# Side-chain choices in a minibinder for a DUF4097 protein

The target is a DUF4097 domain-containing protein from Actinomycetes.

Target sequence: MPTFATPDPIAVTLTLTVADIRLRASERADTVITIGPRDPSNAKDVELAERTRTDFTDGRLEIHAPQPWRVLGPSRNAGALDIEIELPAGSAVHGEAWVADLHTTGDLGRCDFATSMGDLTVDRTGPAKLTTNSRVTAHRIGGTAEIKAAGAVRIDEIGGTTSIKNLNGSTQVGRVEGELTCRSANGDITIGSALAAVTATTSNGSISVDEIVRGDLTLKTANGHIEFGIRPGTAARLDVHTKFGRVRNSLDAADGPGESDEVATVTTRTSHGDIVIRRPEPRTTT

Starting binder sequence: MSFSVLLIAENDKERKELWFSMISDDDDEEDFNEFFEFAVRDVFVKAFLYALAGFKIEKIEIEKN

Folding the sequences together gives this model.
Amino acid sequence: MPTFATPDPIAVTLTLTVADIRLRASERADTVITIGPRDPSNAKDVELAERTRTDFTDGRLEIHAPQPWRVLGPSRNAGALDIEIELPAGSAVHGEAWVADLHTTGDLGRCDFATSMGDLTVDRTGPAKLTTNSRVTAHRIGGTAEIKAAGAVRIDEIGGTTSIKNLNGSTQVGRVEGELTCRSANGDITIGSALAAVTATTSNGSISVDEIVRGDLTLKTANGHIEFGIRPGTAARLDVHTKFGRVRNSLDAADGPGESDEVATVTTRTSHGDIVIRRPEPRTTT
Amino acid sequence: MSFSVLLIAENDKERKELWFSMISDDDDEEDFNEFFEFAVRDVFVKAFLYALAGFKIEKIEIEKN
């Protein structure tokens, strides 16, 4: 179980085949690495662990697993690793794998990880590039982000300019503070609070935005409903259209934007579905 | 613009069927093509991984309009 003195954040590079990966970022001045077979009773997992190289030099940690096709031929079983790394907060991660589950806790400076299959679960990071044909979950992405997934996507908060492409599954973003572009083929798109520009498009699914605070929003689906609410005090210009559905607007002919601090423009389109514009539940706090 | 993807893989215990489609009424052809390329890569990666897991690939159908 190697331990290295690392008073400053480090850069981690993972080149893996099949792995379960846990990264634990915290206020610390050392890095602790545990690499082993996923199942110690499995000879292929043990062999993979024995052949996996670890190098640490000048604040750079590199972990390289052997390529499975060269060692296995067509024979079926690449083996699997269990990797745990405890490292300084603010450390950067770049990784790739064939099949990996990634789970991070604490603050990363950057998180770039690509796997063909497996769930990516990230706590907090700056910029990120996350690619998997499975699920993506993040608590906060504070920098520029690119996410490609084919399963459920859940991001609690976006602070930077973010692109999400999701082939299949729901996409949920809690708070949008940076510009968001979201495309889905199959699945609903749900946004909690929009405080910056949003472009959300799905082919088969519904789009909902709980609360629009400010910014230009474009919401489009071919088959599904669109529903959104406007924060009280936000002046909104609405451009809504459905080809074969109905538009229901629960907003009153309310105060104009004259004294409002926040402005939004909302463009919505669906072919087969309704568009619902919600009022916030009125509550007078005189 | 539209595409669809179907993958059917089978072994003696299970049958896996993966199907999805995308319809774009939008003129953003570059975004649509990028999404299509991601989908094509996804289906072949999944087919390869199923084959490694002992499944027989019964069908891959990809249509783009």

All structures and binding effects here are computed predictions, not measurements.

## Variant 1

Q: Does F20→I, in the binder's second strand, make it less effective at binding the target?

A: No, it is predicted to be more effective. F20 rests against target L167 and N186, whereas isoleucine keeps only L167. Elsewhere, binder D28 gains a salt bridge to target R183, and binder E34 settles against target K165. The smaller hydrophobic side chain may let the binder seat better. I20 is carried forward.

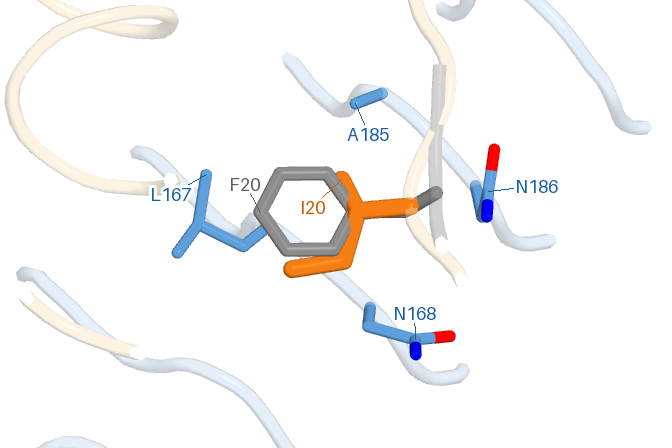
F20→I beside target L167 and N186, with the old side chain gray, the new one orange and target residues blue. Each close-up shows one of several predicted models, with close polar atoms joined by dashes; the text goes by what most predictions agree on, which may be fewer bonds.

## Variant 2

Q: Where does S21→L with M22→Q, both in the second strand, belong: stronger binder, weaker binder or no change?

A: A far weaker binder, as modelled. Position 21 loses its backbone hydrogen bonds to target N186 and N204. Glutamine trades methionine's contact with target A185 for a hydrogen bond to S203. The strand's attachment probably suffers, though neither replacement is tested alone.

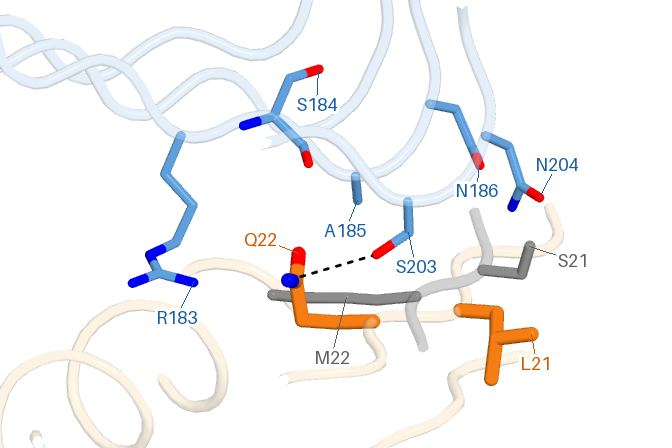
S21→L and M22→Q with target A185, N186, S203 and N204.

## Variant 3

Q: Would E34→Q and F35→L, in the binder's first helix, help or hurt the interaction?

A: They are predicted to hurt. The salt bridges from E34 to target K148 and K165 give way to a hydrogen bond with K165. Leucine still meets target K165 and R183 but lacks phenylalanine's reach to L167 and S184. Lost charge pairing and reduced packing could both contribute.

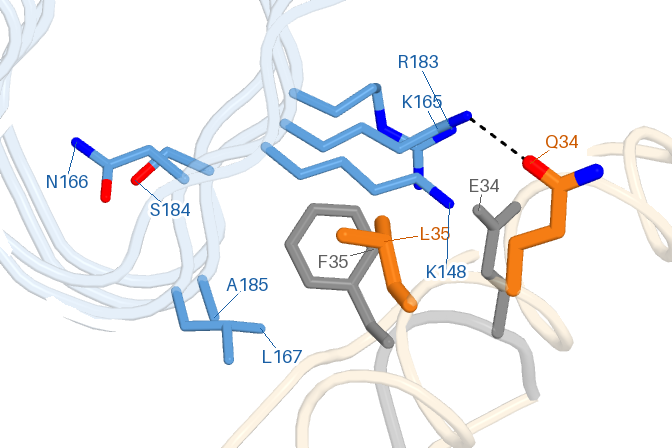
E34→Q and F35→L with target K148, K165, L167 and R183.

## Variant 4

Q: Do I20→T and F35→S weaken the interaction?

A: Yes, the computed interaction weakens greatly. The binder can no longer be placed reliably on the target. Both original residues lie against target L167, and F35 also covers target K165, R183 and S184. Small polar side chains probably cannot shield this surface from water as well.

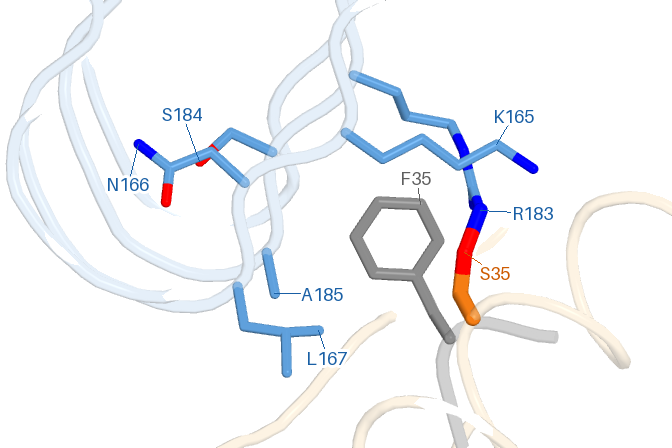
F35→S with target K165, L167, R183 and S184.

## Variant 5

Q: What is the binding outcome of I23→V, in the second strand?

A: Predicted binding is essentially unchanged. Either residue makes a backbone hydrogen bond to target S203, which suggests that the main chain matters more here than isoleucine's extra carbon. The best design so far keeps I23.

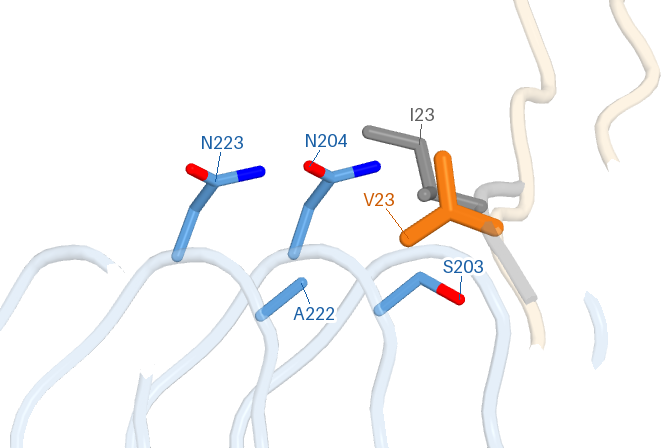
I23→V with target S203, N204 and A222.

## Variant 6

Q: Would the helix replacement A39→R leave the binder binding any differently from the best design so far?

A: Yes, far more weakly, by prediction. A39 sits against target L167, and with arginine no dependable bound arrangement emerges. A long, charged side chain probably does not fit where a methyl group meets a leucine.

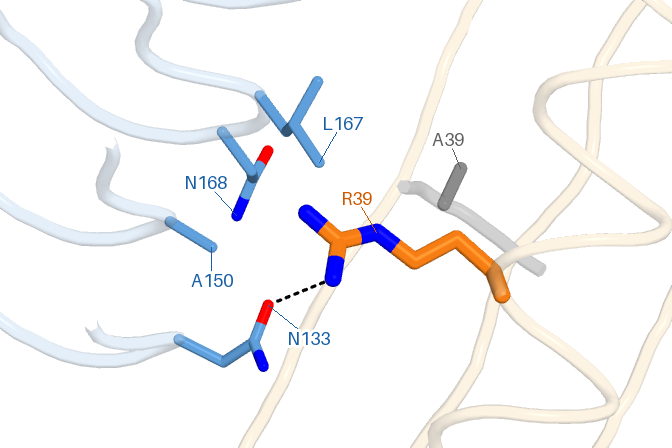
A39→R with target N133, A150 and L167.

## Variant 7

Q: Do M22→T in the strand and D42→L in the helix render the binder less effective?

A: Yes, it is expected to bind less effectively. Threonine keeps the contact with target A185 and adds a hydrogen bond to S203. Leucine touches target N133, A150 and L167 but cannot make aspartate's hydrogen bond to N133. Binder K46 also loses its bond to that residue's backbone. The lost polar contacts may outweigh the added packing.

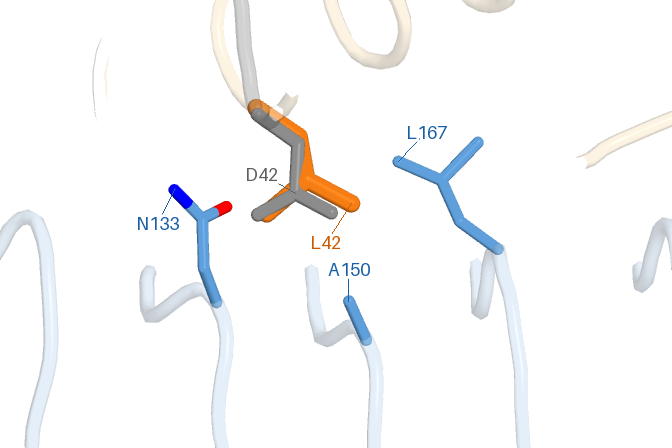
D42→L with target N133, A150 and L167.

## Variant 8

Q: Does S21→L with I23→L give a stronger binder, a weaker binder or no change?

A: A weaker binder is predicted. L23 preserves the backbone hydrogen bond to target S203, while L21 again loses those to target N186 and N204. Together with variant 2, this casts suspicion on L21 without isolating it.

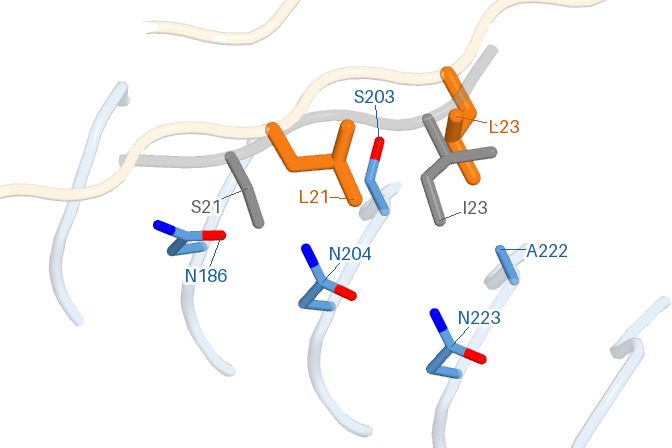
S21→L and I23→L with target N186, S203 and N204.

## Variant 9

Q: Would S21→K and F35→V help or hurt?

A: Hurt, according to the prediction. Lysine only grazes target N186 and N204, to which S21 makes backbone hydrogen bonds. Valine keeps target K165 but gives up L167, R183 and S184, probably because it is too short. Either loss could be responsible.

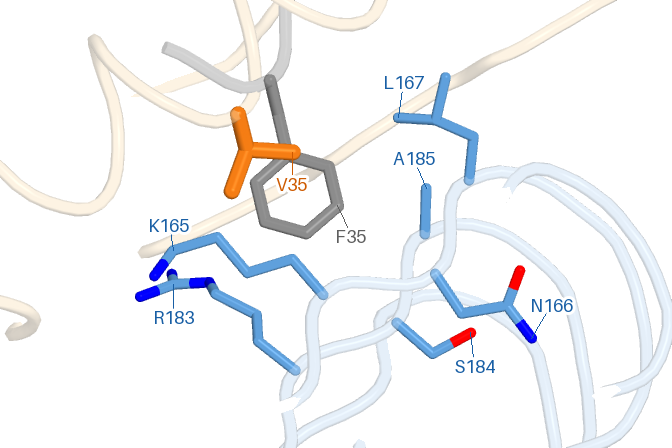
F35→V with target K165, L167, R183 and S184.

## Variant 10

Q: Do W19→Y in the strand and F48→Y in the helix weaken the interaction?

A: No, the modelled interaction tightens. Position 19 keeps its backbone hydrogen bond to target N186. F48 merely brushes target W98, whereas Y48 lies against target P74 and hydrogen-bonds to its backbone. Tyrosine's hydroxyl offers a plausible explanation, although Y19 may contribute too. Both replacements are carried forward alongside I20.

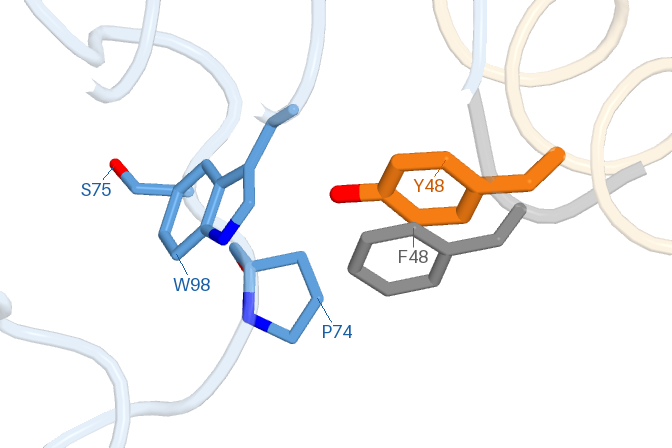
F48→Y with target P74, S75 and W98.

## Variant 11

Q: How would you characterise binding after A39→Y?

A: Severely impaired, as computed. Alanine's contact with target L167 gives way to a complex too uncertain to interpret. Since neutral tyrosine fares as badly as arginine, bulk is the likelier problem at this helix position.

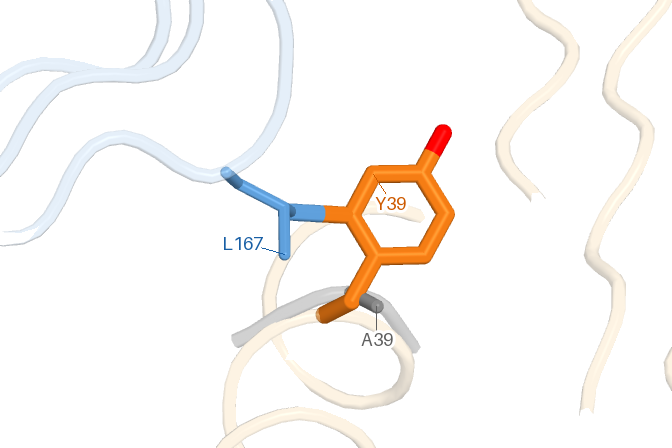
A39→Y with target L167.

## Variant 12

Q: With D31→G and K46→T in the helix, would the binder bind any differently from the best design so far?

A: Yes, it is predicted to bind more weakly. Glycine forfeits salt bridges to target K165 and R183, and may also destabilise the helix. Threonine loses lysine's contact with target M117 and its hydrogen bond to the backbone of N133. The two effects cannot be separated.

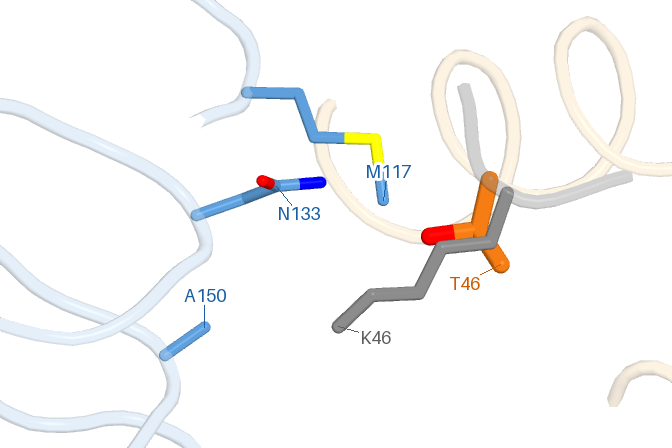
K46→T with target M117, N133 and A150.

## Variant 13

Q: Does I20→W make the binder less effective?

A: Yes, much less effective in the prediction. I20 nestles against target L167 and N168, but the tryptophan variant finds no convincing placement. Given that isoleucine also outranks phenylalanine, this strand position seems to have limited room.

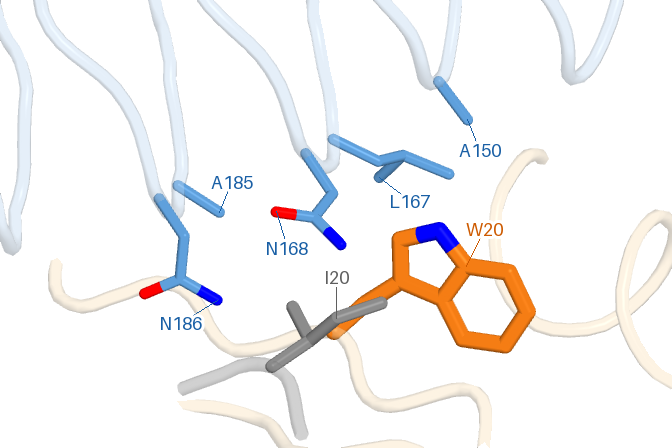
I20→W with target L167, N168 and N186.

## Variant 14

Q: Which describes I20→S combined with the loop replacement D27→Y: stronger binder, weaker binder or no change?

A: A much weaker binder is expected. Its position on the target becomes uncertain. Binder D27 has no consistent target contact to lose, so removing isoleucine from target L167 and N168 is the more likely cause, though tyrosine could play a part.

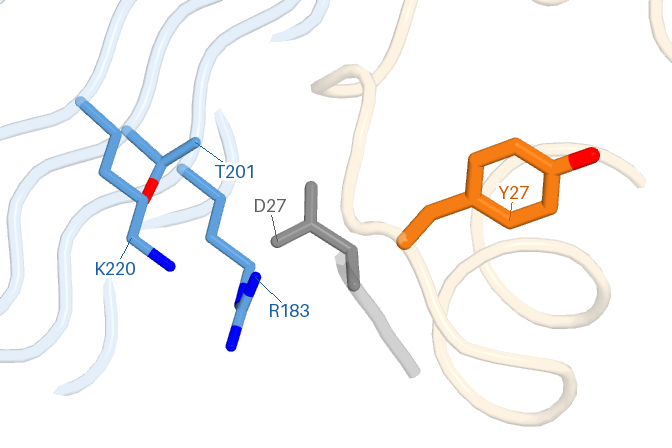
D27→Y with target R183, T201 and K220.

## Variant 15

Q: Would S21→W in the strand and F38→W in the helix help or hurt?

A: Neither, really, as far as predicted binding goes. W21 exchanges serine's hydrogen bonds for packing against target S203, N204 and A222. W38 keeps phenylalanine's contacts with target K148, A149 and L167, adds K165 and N166, and hydrogen-bonds to N133, which loses its bond to binder D42. Gains and losses may cancel, and neither replacement is kept.

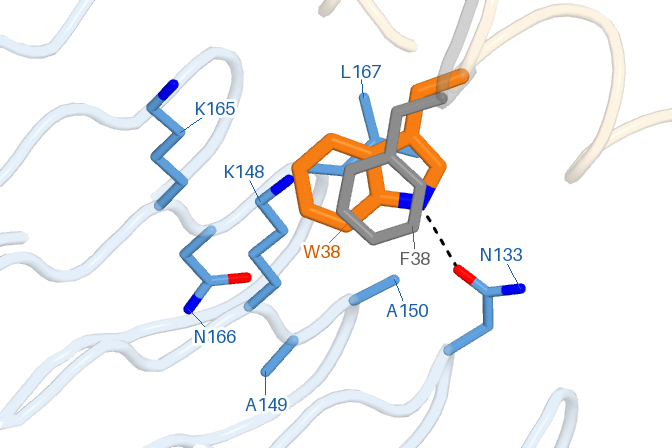
F38→W with target N133, K148, K165 and L167.

## Variant 16

Q: Does I20→N weaken the interaction?

A: Yes, the predicted interaction weakens sharply. No trustworthy bound structure results. Asparagine is close to isoleucine in size but polar, which suggests that the contact with target L167 and N168 depends on hydrophobicity as well as fit.

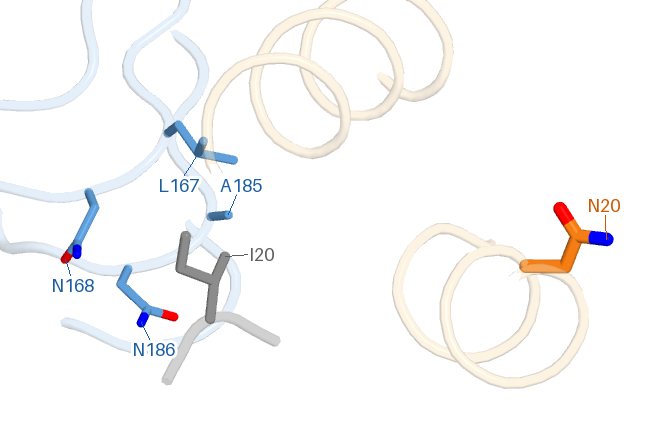
I20→N, overlaid on the earlier design's pose, with target L167 and N168.

## Variant 17

Q: What happens to binding with F35→M and R41→N, both in the helix?

A: Predicted binding improves. Flexible methionine gives up target L167 but retains K165, R183 and S184, a broader reach than leucine or valine has here. Asparagine hardly contacts the target, but its arrival removes a positive charge close to target K148. Relief of that repulsion may explain the gain, although neither replacement is isolated. Both are carried forward.

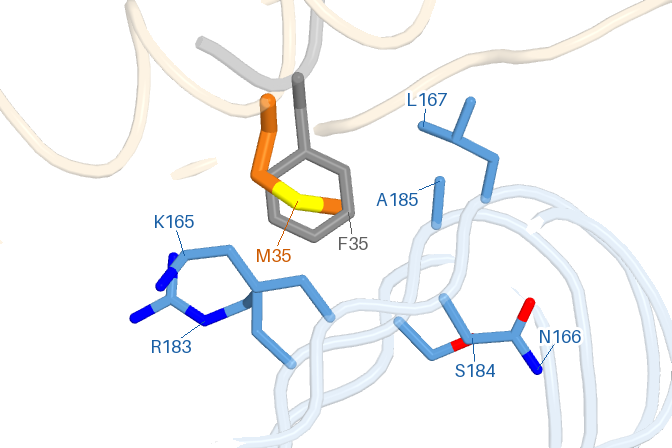
F35→M with target K165, L167, R183 and S184.

## What the target wants from a binder

The best design overall is variant 17, which combines W19→Y, F20→I, F35→M, R41→N and F48→Y. It is predicted to bind far better than the start, and its interface is modelled with confidence.

Final binder sequence: MSFSVLLIAENDKERKELYISMISDDDDEEDFNEMFEFAVNDVFVKAYLYALAGFKIEKIEIEKN

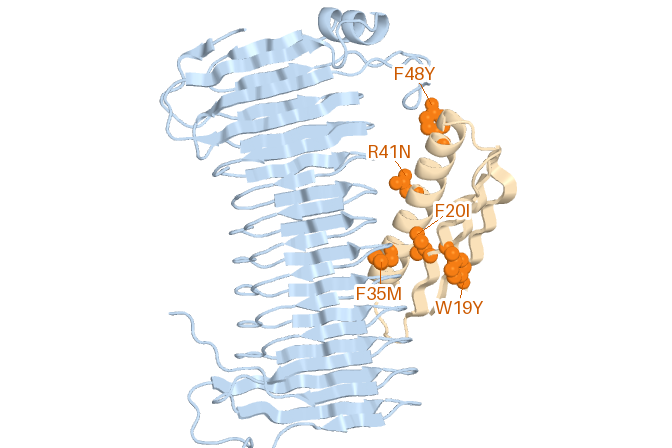
The final complex, with the target pale blue, the binder pale orange and side chains that differ from the start as orange spheres.

The predictions favor a close hydrophobic fit around target L167: isoleucine at binder position 20, an aromatic ring at 38 and a small alanine at 39. Position 35 appears to suit a long nonpolar side chain spanning target K165, R183 and S184. Binder positions 19, 21 and 23 hold the strand through backbone hydrogen bonds to target N186, N204 and S203, and serine at 21 preserves that pattern.

Near the target's positive K148, K165 and R183, the favored designs carry acidic residues at binder positions 31 and 34 and a neutral one at 41. Farther along the helix, binder D42 and K46 meet target N133, and binder Y48 reaches the target loop at P74.

The predictions argue most clearly against bulk at binder position 39 and against polar or very large residues at 20. With less certainty, because the replacements come in pairs, they also disfavor shorter side chains at 35, leucine or lysine at 21, and giving up the charged residues at 31, 34, 42 and 46.